Client: The target is an S24 family peptidase from Gammaproteobacteria.

Target sequence: MQEPKPNYGELSRYKDFTEEFALIPGYRIQVSAGHGSLNPDQLEPTRHLAFRRKWLKYRGFKEKDLAIVWAKGDSMEPTIHNNDTLVVNMERKKPSDGHIYIFRNGDELFVKRYQSMLGTWRLISDNSFYSDLDIPKEEQHQFEVVGQVVHIAKDLGD

Starting minibinder sequence: MSEFDEEYDEDGEPPAYILLEVDPDDPDNIKVRLSGSFDNLDPDEREQLKESAKEALREELKR

In silico complex, binder last:
Amino acid sequence: MQEPKPNYGELSRYKDFTEEFALIPGYRIQVSAGHGSLNPDQLEPTRHLAFRRKWLKYRGFKEKDLAIVWAKGDSMEPTIHNNDTLVVNMERKKPSDGHIYIFRNGDELFVKRYQSMLGTWRLISDNSFYSDLDIPKEEQHQFEVVGQVVHIAKDLGD
Amino acid sequence: MSEFDEEYDEDGEPPAYILLEVDPDDPDNIKVRLSGSFDNLDPDEREQLKESAKEALREELKR
């Protein structure tokens, strides 16, 4: 008995993969609760995520704005676990309440949830073992918002 | 809960993604994982999709 298969955005045996999917490169850059090291000039991509172009269009994402980084540490548990793959939209540099961003302070990269507190930035660790960090307006120039974390691909191990 | 649990497309379907990882010690060995949204594919279709993804990545890396 042959049944029609569910329509998950027609996986076409008759079309090139890249017509349906965009390949988003990832770089070996670790992002942690306290410290990270970023050296993009010396990195080659070792992971990629393929997303349906239809989904990227629906979400309003442009392929060129996306990058992938690896999570390190446990400060954002249970939302993000160690070695999770983070998809970052680098066009989204003006932070909004409740969303997760990659921040840079010098050579250090952080992944935190953002909350505005009357002009002060509150950088929240979802793991309550860790303290929040409040950045007053006069210190915010020391930080760069690299982009918003818009998707998490979980590392389920082997 | 996580804001990422409701990432459906405009047709109401969950997002489909494919994770590809190149072994730095063996670049011809590409590991492929399909998100759970592909669970409805039969095993032959899943294997065909994985091989198509690997070939597309190999072509991208030749740039």

Consultant: All structures and binding effects here are computational predictions, with no experimental measurement behind them.

Client: What happens with Y8E, in a binder loop, and I18Y, in its first strand?

Consultant: A large predicted loss. Binder I18 originally rests against target F17, F21 and A50, with a backbone hydrogen bond to A50, while binder Y8 only grazes target W55 and Y58. The mutant cannot be placed reliably on the target. Tyrosine may fit poorly at position 18, but the swaps cannot be separated.

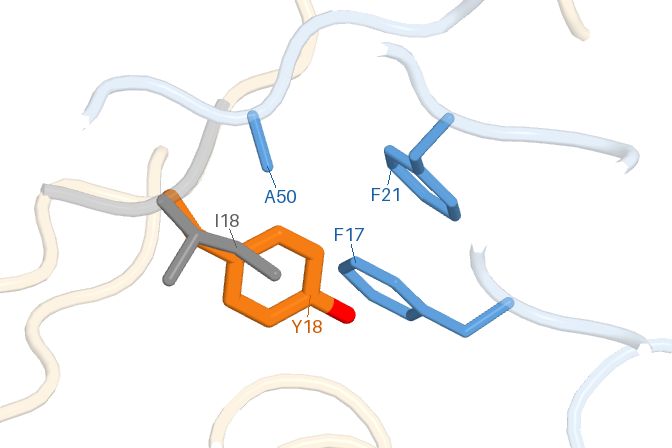
Binder swap I18Y beside target F17, F21 and A50, with the old side chain gray, the new one orange and target residues blue. The close-ups each come from a single predicted structure, whose polar contacts are dashed; the text follows the consensus of the predictions, so the two can differ.

Client: How about the loop swaps E7T and P24Q?

Consultant: Predicted binding is about the same. Binder position 7 gives up a salt bridge to target R59 and a hydrogen bond to H151, while binder Q24 finds target T46 and the pose moves. Those polar links seem either dispensable or compensated.

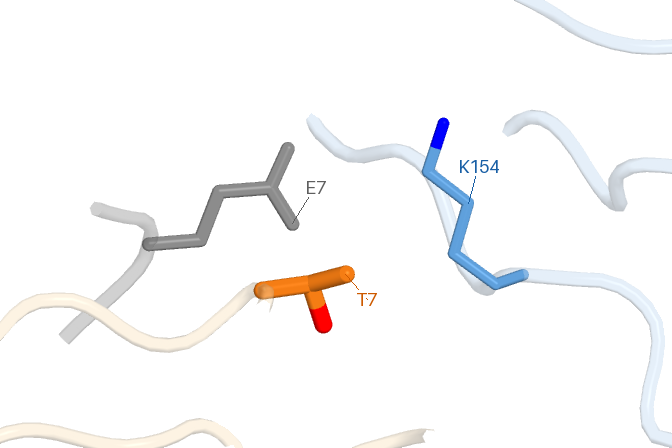
Binder swap E7T with target K154, the old binder overlaid on the new pose.

Client: And L20P in the first strand, with F38Y in a loop?

Consultant: There is essentially no predicted change. Proline has no amide hydrogen, and binder position 20 loses its backbone hydrogen bond to target H48. Binder Y38 lies against target F21 as the phenylalanine did. New contacts elsewhere, including binder E60 against target H48, may offset the missing bond.

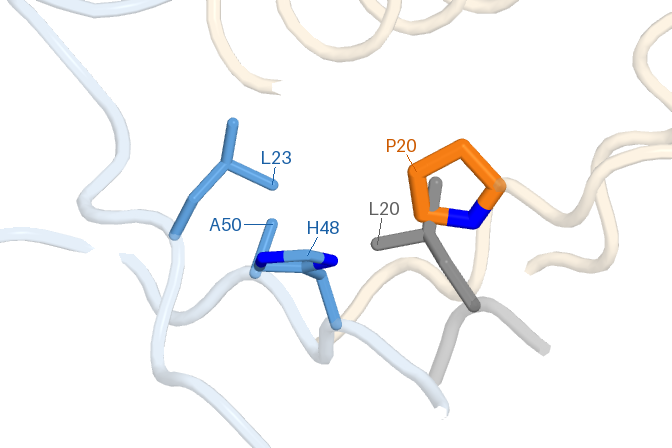
Binder swap L20P near target L23, H48 and A50.

Client: What do E3D and E10A do in the opening loop?

Consultant: They leave predicted binding roughly level. Binder E3 only brushed target G98 and R113, and A10 still leans on target Y58 as E10 did, so neither glutamate appears essential.

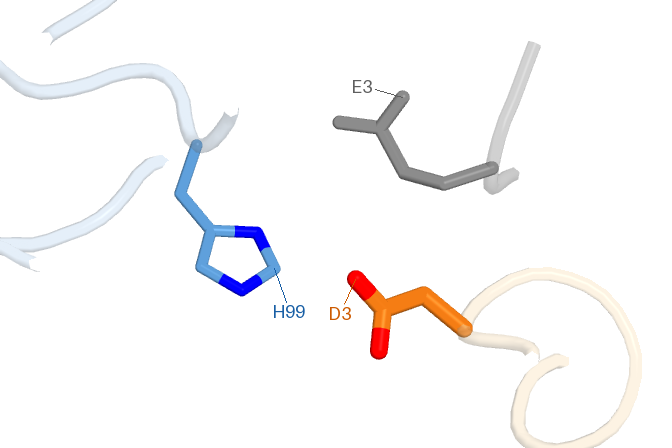
Binder swap E3D with target H99, the old binder overlaid on the new pose.

Client: What about E7N and D9M in that loop, plus Q48E in the helix?

Consultant: Again, no appreciable predicted change. The binder shifts, losing the links from E7 to target R59 and H151, from D9 to target W55, and the faint one from Q48 to target R13. That suggests these contacts contribute little.

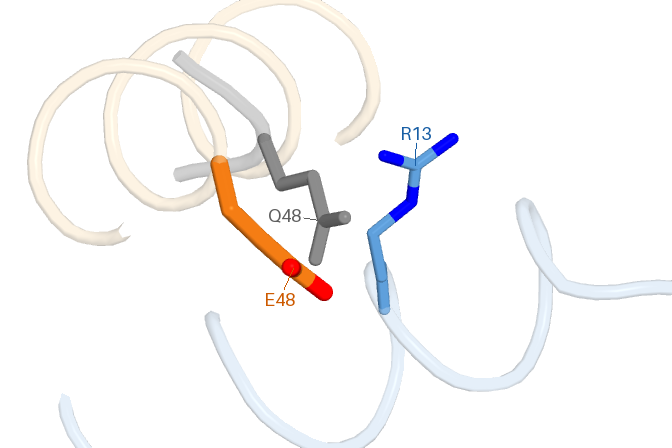
Binder swap Q48E beside target R13.

Client: How does the mutant with I18P, L20P and the loop swap S37N fare?

Consultant: It is predicted to impair binding severely, and no dependable bound arrangement emerges. Binder I18 and L20 pair through their backbones with target A50 and H48, whereas binder S37 has no lasting contact. Since L20P was tolerated earlier, I suspect I18P, or two prolines together, of disrupting the strand pairing.

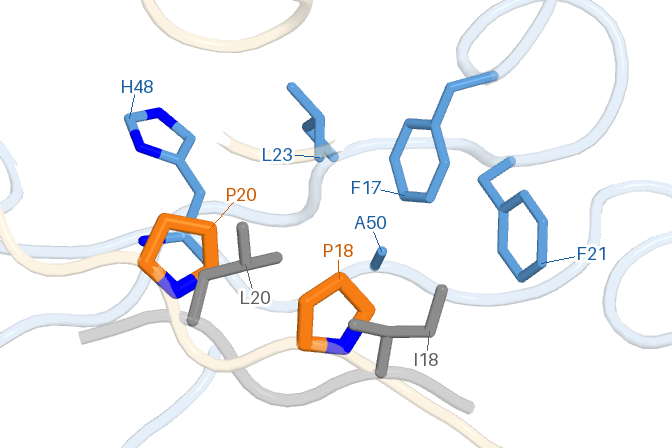
Binder swaps I18P and L20P with target F17, F21, L23, H48 and A50.

Client: What of Y8F with the helix swaps L49V and S52Q?

Consultant: Predicted binding holds about steady, so the start remains the working design. Binder L49 and S52 both lay against target F17. Now V49 meets target R13 and Y14, while Q52 keeps F17 and hydrogen-bonds to the backbone of Y14. Binder F8 touches as lightly as the tyrosine did. This helix face seems to accept modest repacking.

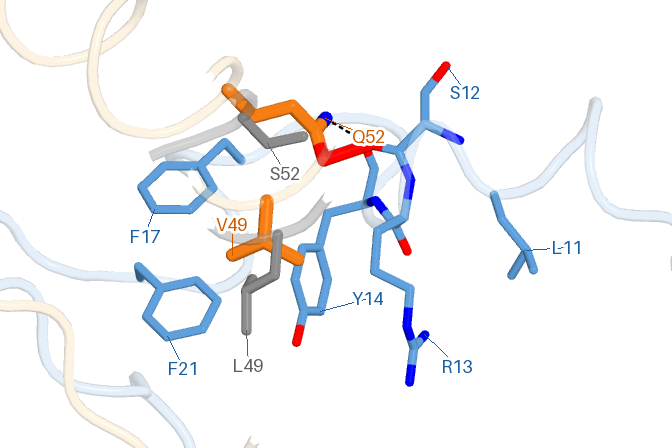
Binder swaps S52Q and L49V amid target residues including R13, Y14, F17 and F21.

Client: And P15V just before the first strand, E21R within it, and S35M in the second strand?

Consultant: That is a predicted gain, and it becomes the working design. The contacts do not explain it. Binder V15 loses proline's contact with target W55, and M35 merely skims target K154. Binder R21 still lies along target R47, but trades a salt bridge for like charges nearby, target R28 and R47. No single swap can take the credit.

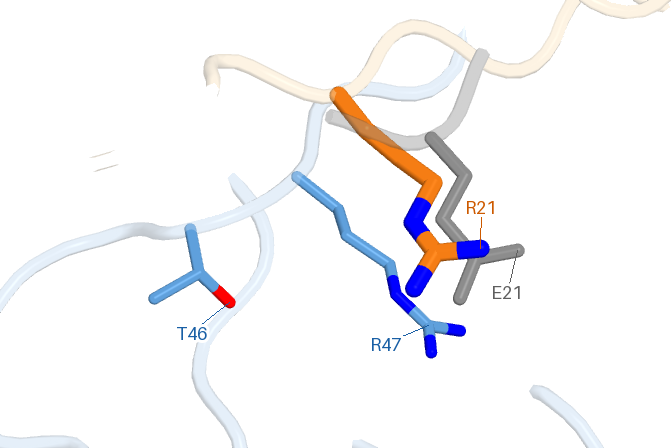
Binder swap E21R beside target T46 and R47.

Client: From there, what do the loop swap D5T and the strand swaps Y17Q and L20P give?

Consultant: A large predicted loss. Binder Y17 spanned target L49, F51 and A153, but glutamine reaches only F51. Binder P20 still touches target H48 without the backbone bond, and the pose changes. Position 5 makes no stable contact either way. Less hydrophobic coverage combined with weaker strand pairing is a plausible cause.

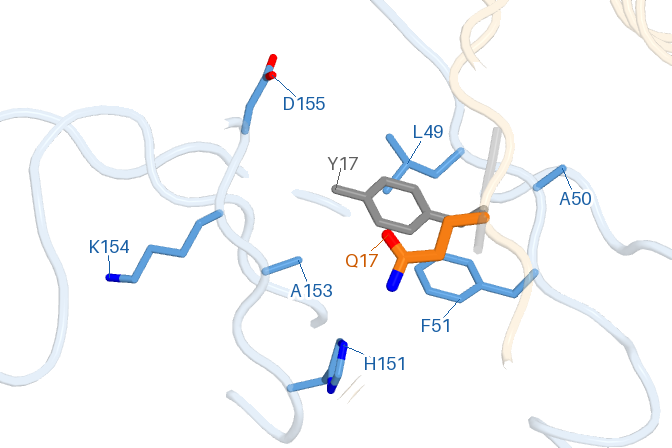
Binder swap Y17Q among target residues including L49, F51 and A153.

Client: What about L19Y and R21M, both in the first strand?

Consultant: This pair is predicted to improve binding and is carried forward. Binder Y19 keeps leucine's contacts with target R47 and L49 and adds a hydrogen bond to R47. Binder M21 stays against R47 without a positive charge. Either could help, and the gain comes despite binder R33 losing a salt bridge to target D158.

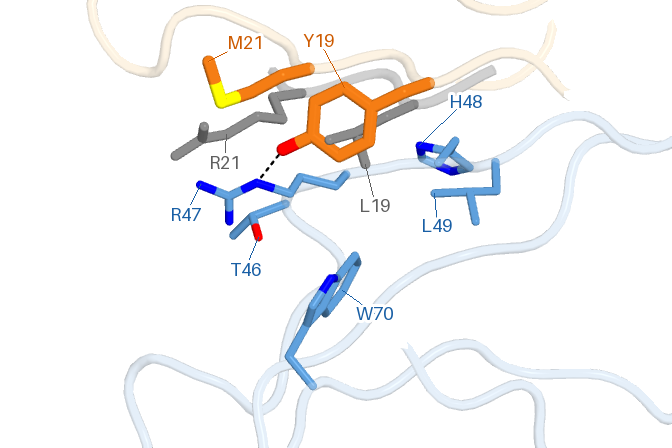
Binder swaps L19Y and R21M with target T46, R47, H48, L49 and W70.

Client: And Y8D with M21R, which puts the arginine back?

Consultant: Another predicted gain, making this the working design. Binder Y8 had settled against target W55 and Y58, contacts that D8 lacks, and R21 again brings like charge near target R47. However, the binder repositions, and its V15 now meets target F51 and H151. That packing may be the benefit. Charge relief at position 21 now looks a doubtful explanation for the previous gain.

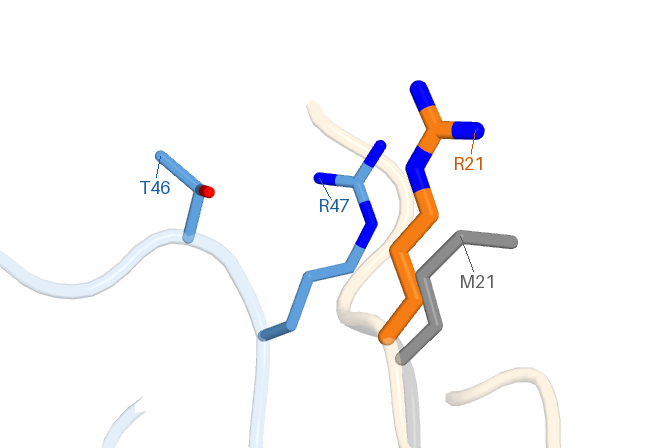
Binder swap M21R beside target T46 and R47.

Client: How about L34H in the second strand, with E51I and L57M in the helix?

Consultant: These are predicted to impair binding greatly. Binder positions 34 and 51 have no persistent target contact before or after, and M57 keeps leucine's contact with target H48, so the contacts offer little explanation. The pose does move, perhaps because the binder's own packing is disturbed.

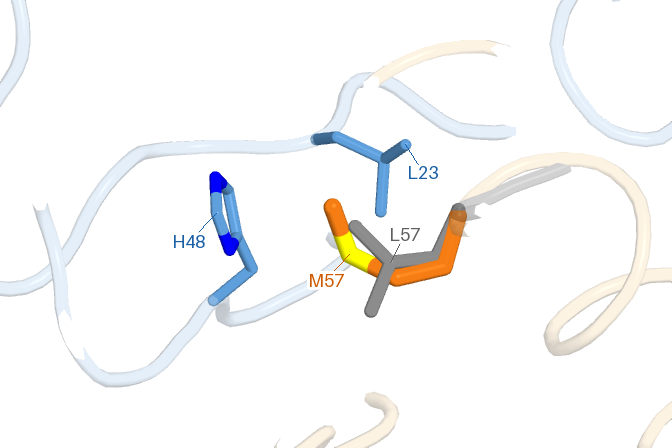
Binder swap L57M near target L23 and H48.

Client: What comes of Y17Q, I18D and S52A?

Consultant: The predicted loss is large. Binder Q17 lets go of target L49, F51 and A153. Binder D18 forms a salt bridge with target R52, but abandons isoleucine's hydrophobic contacts and backbone bond as the binder shifts. Binder A52 still meets target F17. An ion pair apparently cannot replace the strand's nonpolar packing.

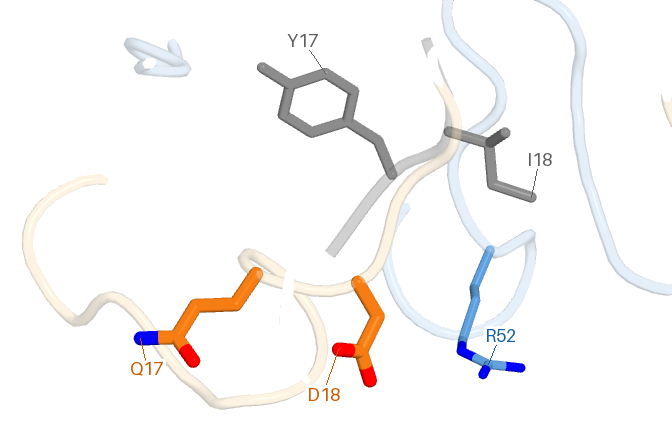
Binder swaps I18D and Y17Q with target R52, the old binder overlaid on the new pose.

Client: And I18R, F38Y and L57F?

Consultant: Binding is predicted to be severely impaired, with no trustworthy placement of the mutant. Beforehand, binder F38 lightly touched target F21 and R52, and L57 sat against target H48. Arginine at position 18 would put a long, charged side chain on the patch formed by target F17, F21 and A50. That is a likely problem, though the other swaps may contribute.

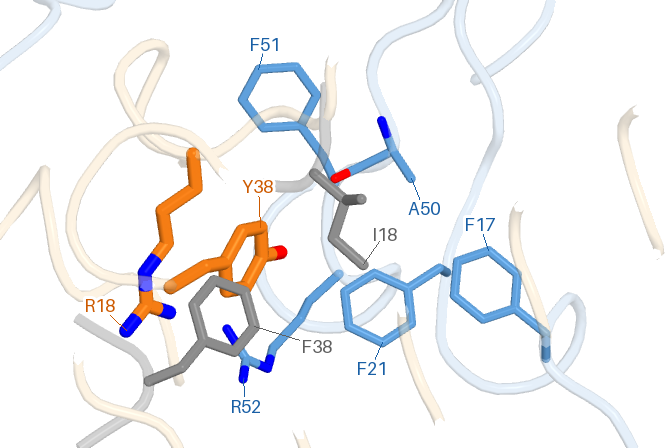
Binder swaps I18R and F38Y with target F17, F21, A50, F51 and R52, the mutant overlaid on the earlier design's pose.

Client: What if D8Y and R21E restore those two starting residues?

Consultant: The result is a predicted loss. Binder Y8 regains target W55 and Y58, and E21 recovers its salt bridge to target R47, yet binder V15 comes away from target F51, W55 and H151. As with the mutant that introduced D8, the ranking follows the valine's packing, which may matter more than the attractive-looking restored contacts.

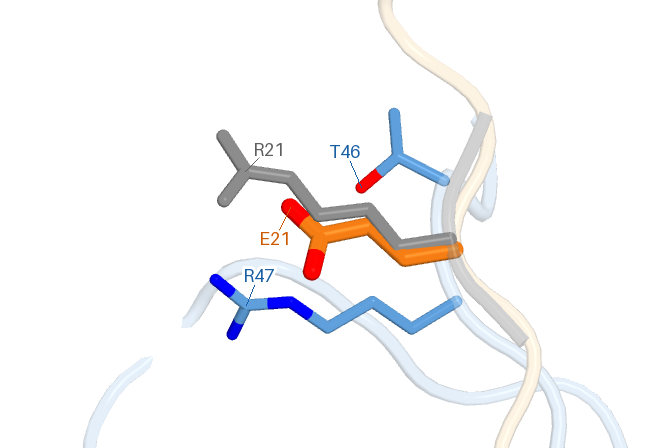
Binder swap R21E beside target T46 and R47.

Client: How do F38Q, Q48N and L57F fare?

Consultant: They bring a large predicted loss. Binder Q38 loses phenylalanine's light contacts, and N48 just reaches the target's Y8. Binder F57 stays on target H48, but binder L20 stops packing there. These small changes do not clearly account for the size of the loss, though altered packing between the binder's helix and sheet might.

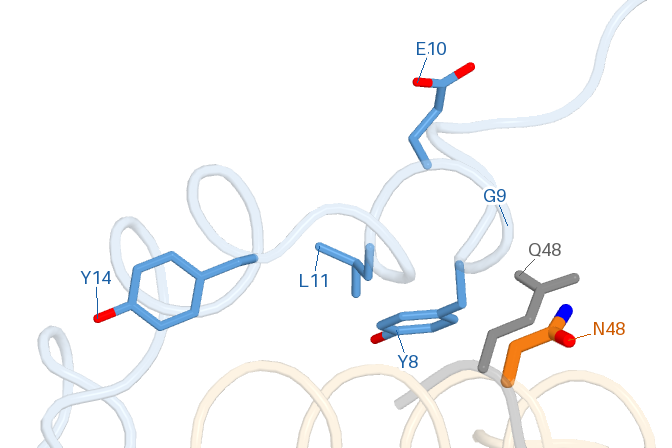
Binder swap Q48N near target Y8, G9, E10, L11 and Y14.

Client: What about D8F with L20P?

Consultant: This mutant is predicted to impair binding sharply. Binder F8 gains only glancing contact with target W55 and Y58, while P20 loses the backbone bond and close packing with target H48. Proline is a natural suspect, but it was tolerated alongside F38Y in the starting design, so any cost seems to depend on the surrounding sequence.

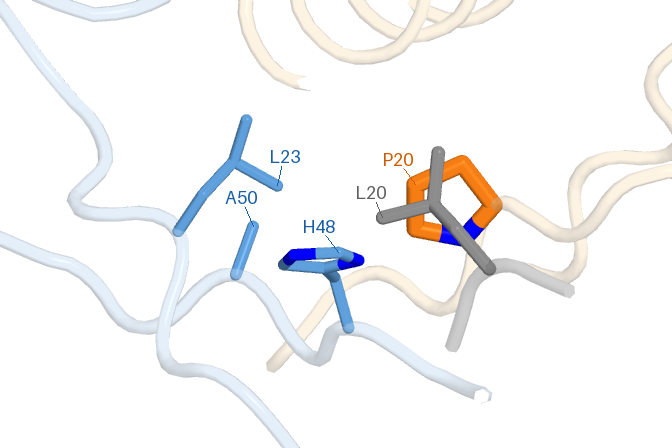
Binder swap L20P with target L23, H48 and A50.

Client: And L20A with the helix swaps L49R and E51K?

Consultant: A large predicted loss again. Binder A20 keeps the backbone bond to target H48 but loses the side-chain packing. Binder position 49 leaves target F17, its arginine pairing with target E20 while lying near the positive R52. Position 51 still has no lasting contact. Giving up the packing of both leucines is the likeliest cause.

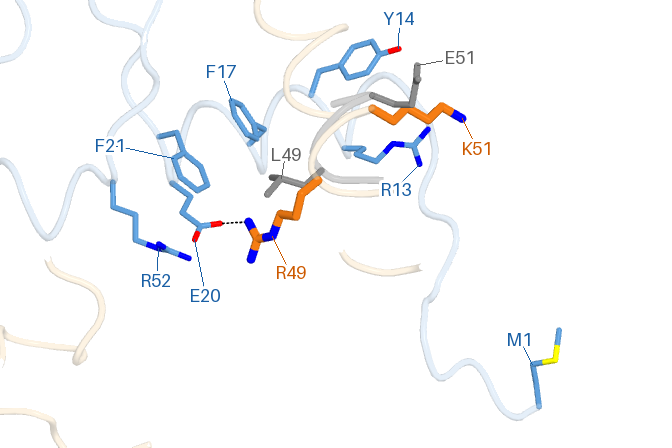
Binder swaps L49R and E51K among target residues including F17, E20 and R52.

Client: What do Y19E and S52V do?

Consultant: They are predicted to impair binding. Binder E19 still lies against target R47 and L49, with a salt bridge to R47 replacing tyrosine's hydrogen bond. Binder V52 keeps target F17 and adds Y14. The contacts show no obvious defect. An aromatic ring may cover this surface better than glutamate, but the valine could also be responsible.

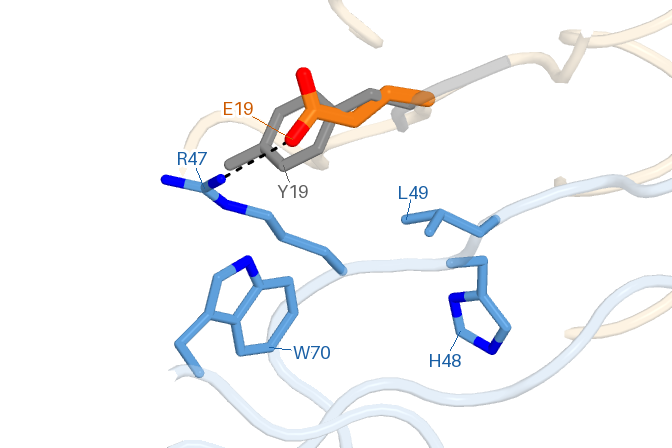
Binder swap Y19E with target R47, H48, L49 and W70.

Client: Which design comes out best overall?

Consultant: The working design carrying Y8D, P15V, L19Y, E21R and S35M. It shows a large predicted gain over the start, and its interface is modelled with confidence.

Its sequence: MSEFDEEDDEDGEPVAYIYLRVDPDDPDNIKVRLMGSFDNLDPDEREQLKESAKEALREELKR

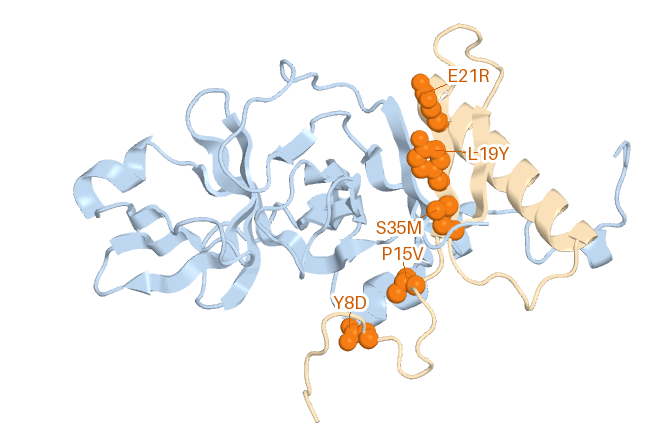
The whole final complex, with the target pale blue, the binder pale orange and side chains that differ from the start as orange spheres.

Client: So what does this target want from a binder?

Consultant: The predictions favor a binder strand that pairs with the target's, through backbone bonds from binder positions 18 and 20 to target A50 and H48. They favor isoleucine at 18 against target F17, F21 and A50, an aromatic residue at 17 across target L49, F51 and A153, and leucine at 20 against target H48. The best design also has tyrosine at 19, packing against and hydrogen-bonding to target R47, and valine at 15 against target F51, W55 and H151. At 21 it has arginine, alongside aspartate at 8, despite the nearby positive charge.

On the binder's helix, they favor uncharged side chains at 49, 52, 53 and 56 around target F17, with some latitude at 49 and 52, and leucine at 57 beside target H48. The polar contacts of the opening loop appear to matter little.

They disfavor charge, proline or tyrosine at 18, glutamine at 17 and arginine at 49, and they make proline or alanine at 20 a risk. Every mutant combines swaps, so these preferences are inferences. The recurring one is to avoid trading hydrophobic packing for a salt bridge, since each such trade comes with a predicted loss.